Student: The target is an archaeal xanthine phosphoribosyltransferase, a purine salvage enzyme. Its sequence, possibly one domain of the protein, is: MVIIFKDRADAAKKLAEKLLWLKKENPVILAIPRGGVVTGDVIASILDCKLDVIVSRKVGAPDNEELAIGAVMHDGSYFPNIEITRMLNVPESFVENEIARQRKEIERRLMKFRGSKEYDLAGKTVVLVDDGIATGATMFVTAHWVKKQKPKKLIIAIPVGPPETIAKLNQIVDKVVVLQSPYIFNAVGEFYEVFDQVSDDEVQEIMNKYGYKLRH

The starting minibinder has 67 residues: VSDERLRRALRELVKEIAENFSGNPSPKKFESILKIAKRVFKKHNVKFSDKEMYELARLLFRAMSFR

This is the structural model for those sequences.
Amino acid sequence: MVIIFKDRADAAKKLAEKLLWLKKENPVILAIPRGGVVTGDVIASILDCKLDVIVSRKVGAPDNEELAIGAVMHDGSYFPNIEITRMLNVPESFVENEIARQRKEIERRLMKFRGSKEYDLAGKTVVLVDDGIATGATMFVTAHWVKKQKPKKLIIAIPVGPPETIAKLNQIVDKVVVLQSPYIFNAVGEFYEVFDQVSDDEVQEIMNKYGYKLRH
Amino acid sequence: VSDERLRRALRELVKEIAENFSGNPSPKKFESILKIAKRVFKKHNVKFSDKEMYELARLLFRAMSFR
């Protein structure tokens, strides 16, 4: 039986109940914008802990920007899809130029949302949060990057995602907490009655509550 | 060399996918990618088995479905 959440806040409250055991560890809730920040805010409020935000961006193929040949993080860390890159014989210079371009955009978004591109995750309990996942590509890249920061624990918490994606994520993090994993899965929005697009302004308002803009 | 026909077929395939698809991934997009791949490879006289064509289409579909 599939549960339809009222909205991101409804799903996040239910998810937070599954995370209460982390409260004493003082975790960092690391949300994937934009929708994940709404979910993460509710969780961080209930657990009385920190909220932070993290961005990745895809690098598109030369003749198809929608076709991902890799993903890049704010510090220039690059996660290639080696098979596609080799198959299309993508020039190294193209990849380098696209990494630089996407990195600048990531920096702009991070400055907007958190006022810094620097993270201090070493030794921390980190909980990666989104409002749901489909293929999990963004979550995989982000989780791999966070692992390189050598946190004490890395947990993924999401309201909904397909079983095969959940299984793969469990192989690379300490734990995946998920409310439901339906086999019939077309889009994250199918599991929400209200799933309006979250604006940058809404993300900024949320982050301000955690002091990011007020400390600069 | 022998892989030049393959490279031309792949470039055309990537361009045709760009021209025919935008927005969210779906099962219909996978089947459409597979159909386009078979047509383009046939056009360029590049022989892939049914299994190889399926794996190619799957790889491209996943790369289009970044989220």

What site does it sit on?

Tutor: The binder's first and third helices lie against a hydrophobic patch formed by target Leu67, Ile84, Met87 and Leu88. Its tail reaches the target loop running from Asp130 to Gly136. All structures and binding effects here are computed predictions, not experimental findings. Each design is made from the best one so far, which we call the parent.

Student: Would Glu19Arg hurt how this binder sticks to the target?

Tutor: No, it is predicted to help. Position 19, in the binder's first helix, makes no lasting contact with the target as either glutamate or arginine. Reversing the charge might suit the acidic residues around the site at long range, but the contacts don't explain the gain. This design becomes the parent.

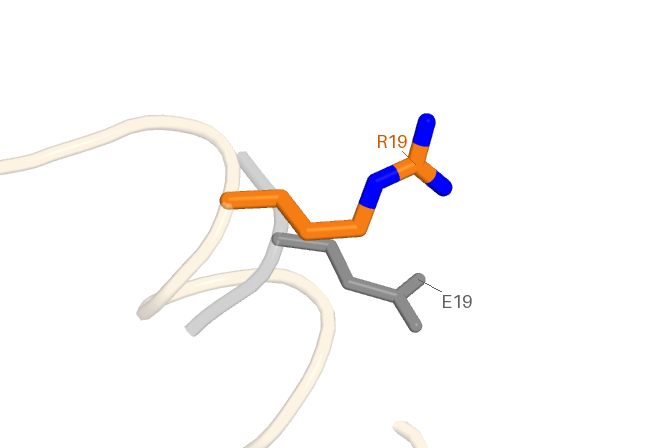
Glu19Arg, with the old side chain in gray and the new one in orange; target residues are blue in the close-ups, though none is near enough to appear here. In every panel, a dashed line is a polar contact in that particular model; only those that persist from model to model count as bonds in the text.

Student: Where does Arg62Pro land relative to the parent?

Tutor: Below it in predicted binding, so the swap is dropped. Binder Arg62, in the third helix, sits near the similarly charged target Lys168. With proline there, the binder cannot be placed reliably, leaving no new contacts to read. Proline lacks the amide hydrogen that helices use for bonding, so it may distort the stretch leading into the tail.

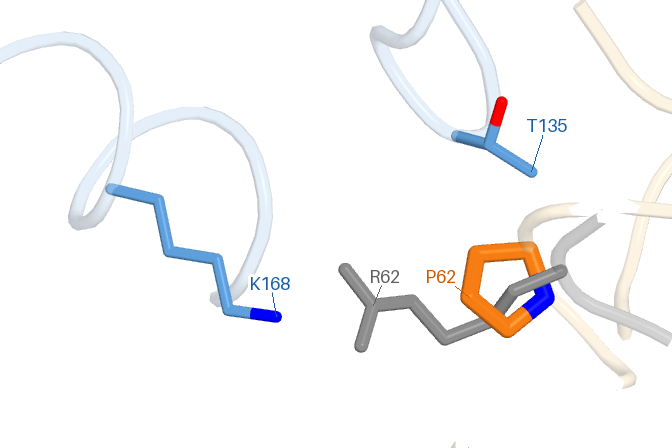
Arg62Pro, shown with target Thr135 and Lys168.

Student: Would Pro27Met disrupt binding?

Tutor: No, modelled binding looks undisturbed. Pro27, in a binder loop, rests against target Asn186, while methionine only grazes it. That contact seems to contribute little, and the parent stays.

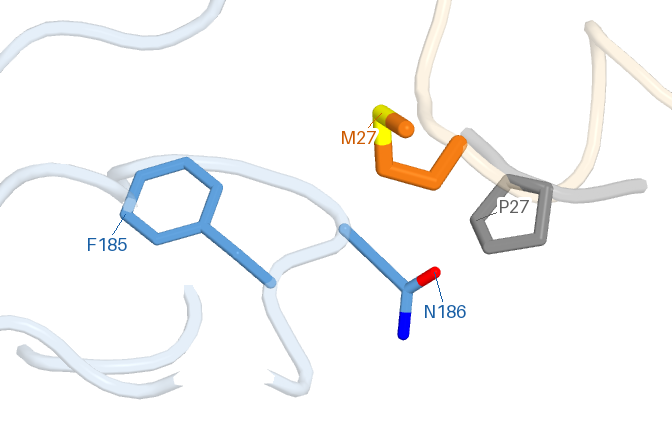
Pro27Met, shown with target Phe185 and Asn186.

Student: Would Lys15Tyr hurt the binder's hold?

Tutor: Yes, it's predicted to hurt. Lys15, in the binder's first helix, lies against target Asp63, whereas tyrosine finds no stable partner. A flexible, positive side chain probably suits that acidic neighbor better than a neutral aromatic ring does. Lysine stays.

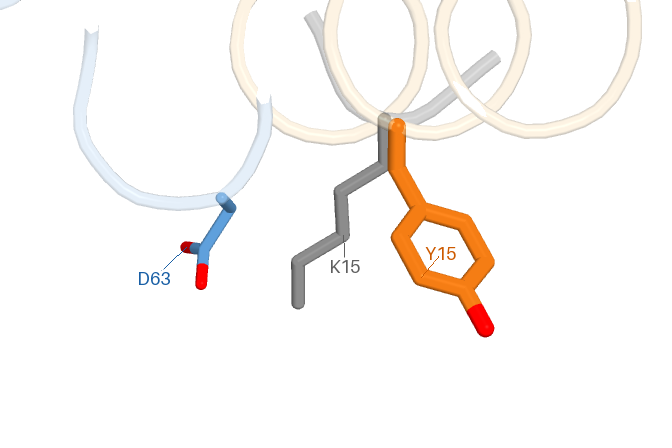
Lys15Tyr, shown with target Asp63.

Student: How does Ala18Thr compare with the parent?

Tutor: It is predicted to fall below it. Ala18, also in the binder's first helix, sits against target Asn64. Threonine hydrogen-bonds to that residue, and binder Arg67 picks up a bond to the backbone of target Gly132. New hydrogen bonds need not pay off, because they replace bonds to water. Threonine's branched side chain is also less comfortable in a helix, which may contribute. Alanine stays.

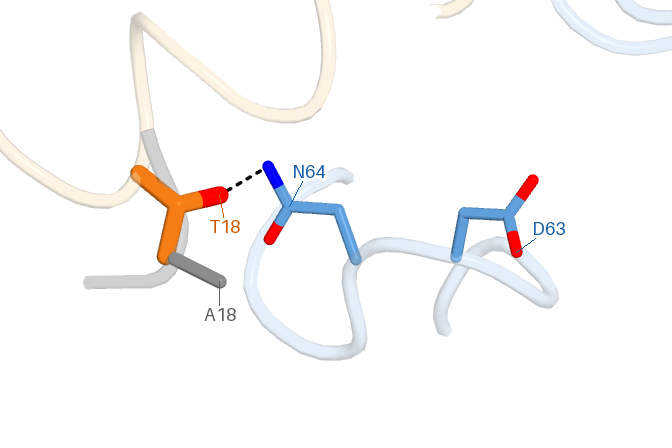
Ala18Thr, shown with target Asp63 and Asn64.

Student: Would Leu59Phe disrupt binding to the target?

Tutor: Yes, binding is expected to weaken. Leu59, in the binder's third helix, meets Glu83, Ile84 and Met87 on a target helix. Phenylalanine keeps those neighbors and reaches target Asn81 as well. Touching more residues doesn't guarantee a better fit, and the rigid ring may be too bulky for this surface. The parent keeps leucine.

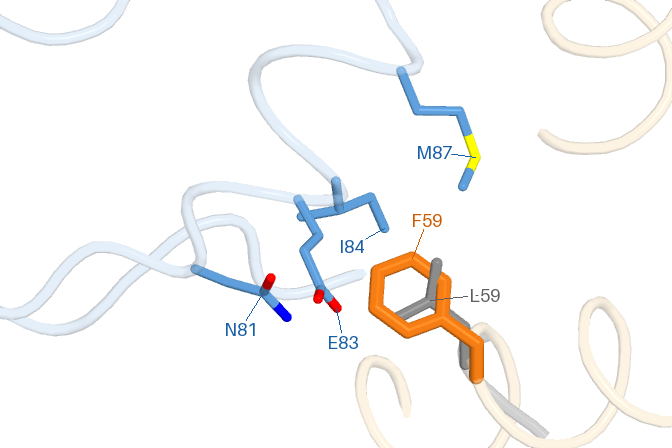
Leu59Phe, shown with target Asn81, Glu83, Ile84 and Met87.

Student: Would Phe66Val hurt how the binder sticks?

Tutor: No, the prediction is that it helps. In the binder's tail, Phe66 touches target Lys58, Ala71, Ala137 and Thr138. Valine keeps only the packing against Lys58, but its backbone still hydrogen-bonds to Thr138. Perhaps the backbone matters most here, and a smaller side chain lets it settle. Binder Arg67 also gains the bond to target Gly132, though that came with Ala18Thr too and cannot be the whole explanation. Val66 is carried forward.

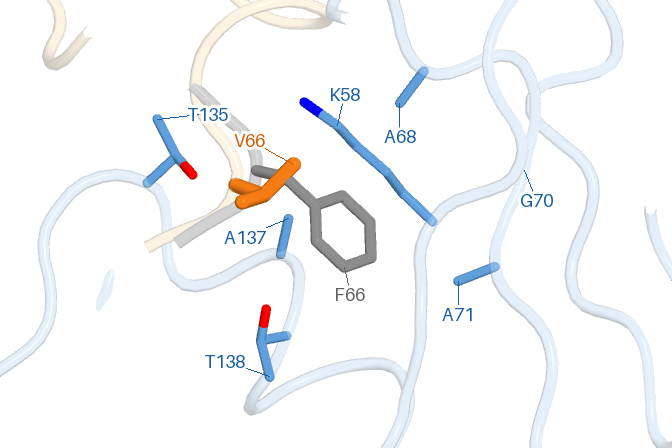
Phe66Val, shown with target Lys58, Ala68, Gly70, Ala71, Thr135, Ala137 and Thr138.

Student: Where does Ser65Asn land relative to this parent?

Tutor: Above it in predicted binding. Binder Ser65 leans on target Thr135 and hydrogen-bonds to it through the binder backbone. Asparagine keeps the bond without the packing. Next door, binder Val66 gains packing and a backbone-to-backbone bond with target Ala137, which suggests a better-seated tail. Binder Arg58 also comes near the positive target Lys168, apparently at a tolerable cost. Asn65 joins the parent.

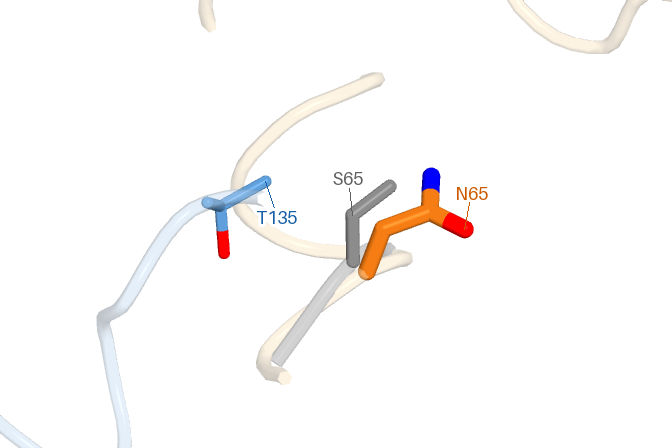
Ser65Asn, shown with target Thr135.

Student: Would Lys15Arg together with Asn45Arg disrupt binding?

Tutor: No, computed binding is about the same. Binder Arg15 touches target Asp63 as lysine does and adds a salt bridge to it. Position 45, in a binder loop, has no regular target partner before or after. The pair brings no clear benefit despite the salt bridge, so neither swap is kept.

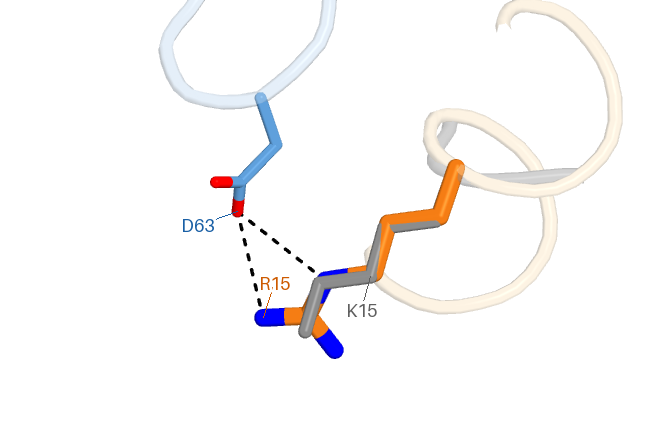
Lys15Arg, shown with target Asp63.

Student: Would Lys15Glu with Arg67Val hurt the binder's hold?

Tutor: Yes, the pair is predicted to hurt badly. Binder Arg67 forms salt bridges with target Asp130 and Asp131, and hydrogen-bonds to the backbone of Gly132, Ala134, Thr135 and Gly136. Valine retains none of this. Binder Glu15 still touches target Asp63, but now puts negative charge beside negative charge.

Elsewhere, binder Val66 loses its backbone bond to target Ala137, and binder Arg58 loses both a salt bridge to target Glu164 and its proximity to Lys168. Losing the tail's anchor is a plausible main cause, but the two swaps can't be separated here. Both are dropped.

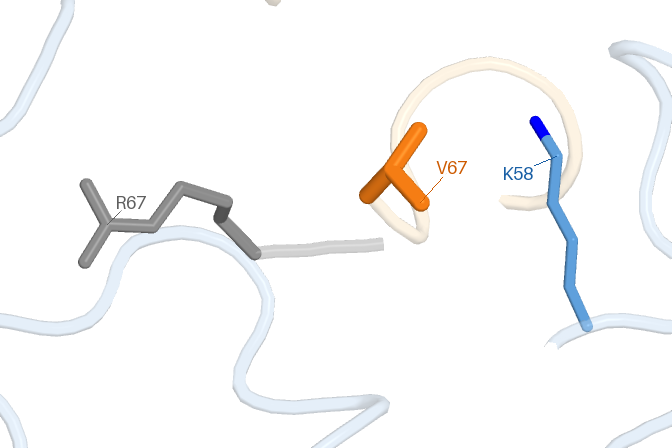
Arg67Val, with the old binder laid onto the new pose, shown with target Lys58.

Student: Where does Arg62Asn stand against the parent?

Tutor: On par, by prediction. Both side chains rest on target Thr135, and asparagine removes a positive charge near target Lys168. Meanwhile, binder Arg58 is no longer close to Lys168 but gives up its salt bridge to target Glu164. Less repulsion and less attraction may cancel out. The parent is unchanged.

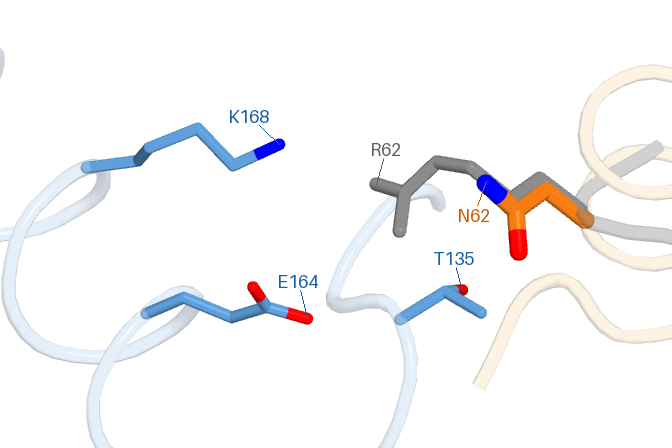
Arg62Asn, shown with target Thr135, Glu164 and Lys168.

Student: Would Arg62Gln disrupt binding?

Tutor: No, predicted binding holds level. Glutamine only brushes target Thr135, and it too removes the charge near Lys168, with the same changes at binder Arg58. Since both neutral amides are tolerated, proline's trouble more likely comes from its backbone than from losing arginine. Arg62 stays.

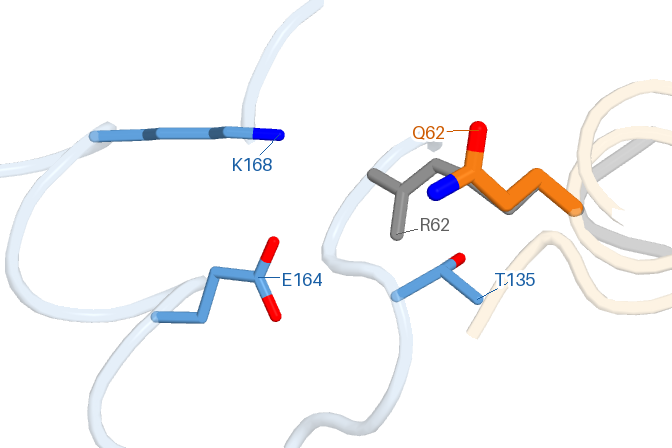
Arg62Gln, shown with target Thr135, Glu164 and Lys168.

Student: Would Arg7Gln with Leu60Phe hurt how the binder sticks?

Tutor: No, together they are expected to help. In the binder's first helix, Arg7 simply lies against target Asn89, whereas glutamine hydrogen-bonds to it and to the backbone of target Met87. In the third helix, binder Leu60 touches target Leu67, and phenylalanine spans both Leu67 and Ile84. Better polar pairing at the edge or fuller coverage of the hydrophobic patch could be responsible, so neither swap gets the credit alone. Both enter the parent.

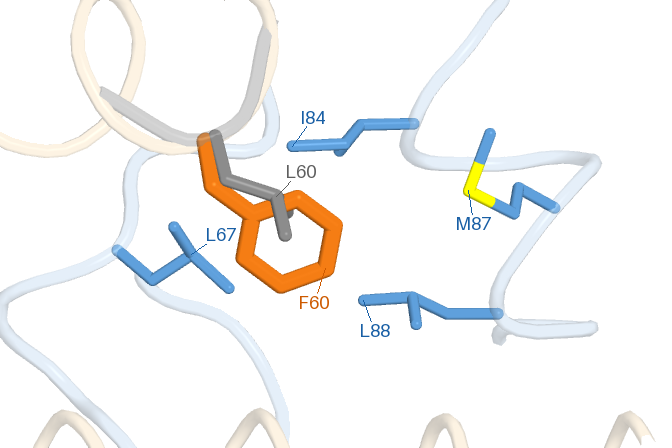
Leu60Phe, shown with target Leu67, Ile84, Met87 and Leu88.

Student: Where does Lys35Arg land?

Tutor: Level with the parent in modelled binding. Position 35 is in the binder's second helix, and neither side chain steadily engages the target. The charge is also preserved, so little change makes sense. The swap isn't kept.

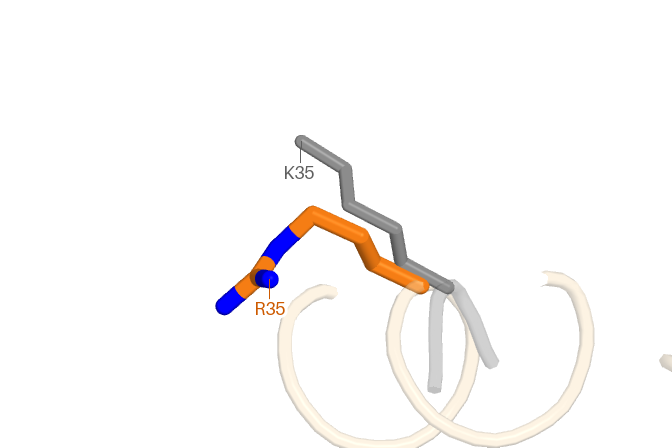
Lys35Arg, with no target residue close enough to draw.

Student: Would Asn45Arg on its own disrupt binding?

Tutor: No, it looks undisturbed in the prediction. This binder loop position again has no lasting target contact with either residue. Extra positive charge doesn't seem to help everywhere, so the gain from Glu19Arg is no general recipe. Asn45 stays.

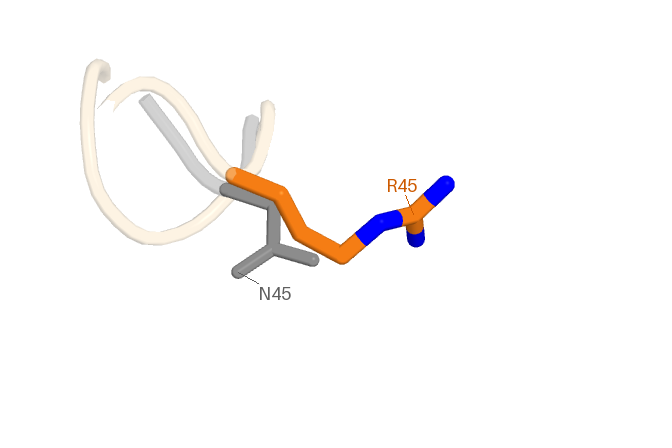
Asn45Arg, with no target residue close enough to draw.

Student: Would Leu10Ile with Arg67Leu hurt the binder's hold?

Tutor: Yes, the predicted loss is large. Position 10, in the binder's first helix, touches target Met87 either way. At binder position 67, leucine loses the salt bridges to target Asp130 and Asp131 and the bonds to Gly132, Ala134 and Gly136. Its backbone bonds to target Thr138 instead, while binder Val66 loses its bonds to target Ala137 and Thr138. Binder Phe60 gains contact with target Met87 and Leu88, apparently without making up the difference.

Neither swap is isolated, but both designs that replace Arg67 fare far worse, which points to that arginine as an anchor. The parent stays.

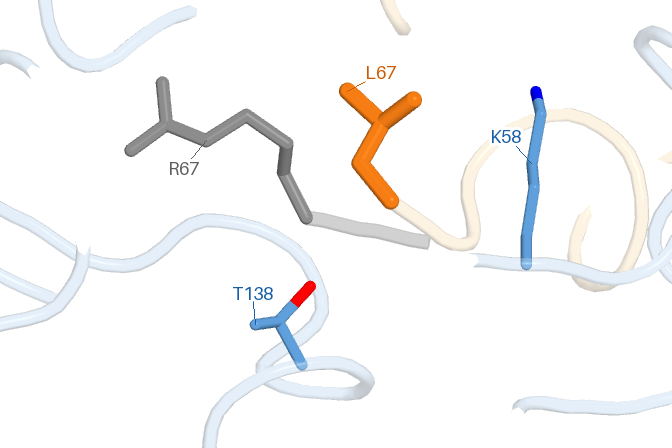
Arg67Leu, with the old binder laid onto the new pose, shown with target Lys58 and Thr138.

Student: How does Ala63Tyr compare with the parent?

Tutor: It falls below it in computed binding. Ala63, near the end of the binder's third helix, nestles against target Leu67 and shares a backbone bond with target Ala68. Tyrosine keeps the bond but trades Leu67 for target Asn81, Ile84 and Thr135. Binder Asn65 loses its bond to Thr135, and binder Val66 loses its bond and packing with target Ala137. The large ring probably nudges the tail out of place. Alanine stays.

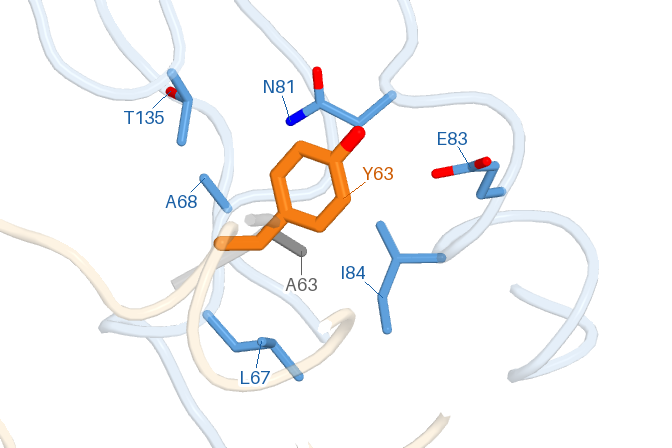
Ala63Tyr, shown with target Leu67, Ala68, Asn81, Glu83, Ile84 and Thr135.

Student: Would Ile36Met disrupt binding?

Tutor: No, no real effect is predicted. Neither side chain at this position in the binder's second helix makes a consistent target contact, and one hydrophobic residue seems to serve as well as the other. The parent keeps isoleucine.

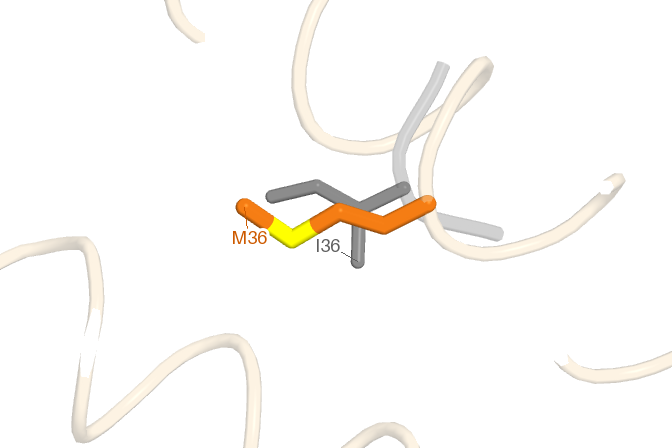
Ile36Met, with no target residue close enough to draw.

Student: Which design is best overall?

Tutor: The one carrying Arg7Gln, Glu19Arg, Leu60Phe, Ser65Asn and Phe66Val. It is predicted to bind far better than the start, and its interface is modelled with confidence. Its sequence is: VSDERLQRALRELVKEIARNFSGNPSPKKFESILKIAKRVFKKHNVKFSDKEMYELARLFFRAMNVR

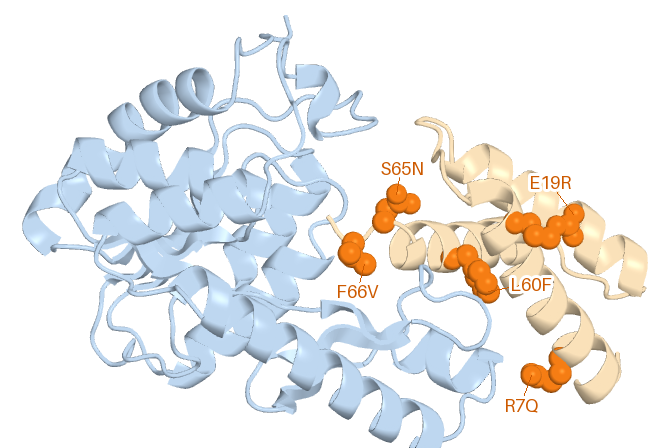
The whole final complex, with the target in pale blue, the binder in pale orange and the side chains that differ from the start as orange spheres.

Student: So what does this target want from a binder?

Tutor: The predictions favor a tail ending in Arg67, whose positive side chain pairs with target Asp130 and Asp131. They prefer asparagine to serine at binder position 65 and compact valine to phenylalanine at 66, with the tail's backbone hydrogen-bonding along target Ala134 to Thr138.

The favored design covers the target's hydrophobic patch with binder Leu10, Val14, Leu56, Leu59, Phe60, Ala63 and Met64. Phe60 is supported only as a pair with Gln7, which bonds at the patch's edge. Binder positions 18 and 63 do best as alanine among the residues tried, and position 15 suits lysine or arginine beside target Asp63. Arginine is favored over glutamate at 19 without a direct contact, while 62 accepts arginine, asparagine or glutamine.

The predictions argue against proline at binder position 62, threonine at 18, and the aromatic rings tried at 15, 59 and 63. On the evidence of paired swaps, they also warn against a negative charge at 15 and, above all, a hydrophobic replacement for Arg67.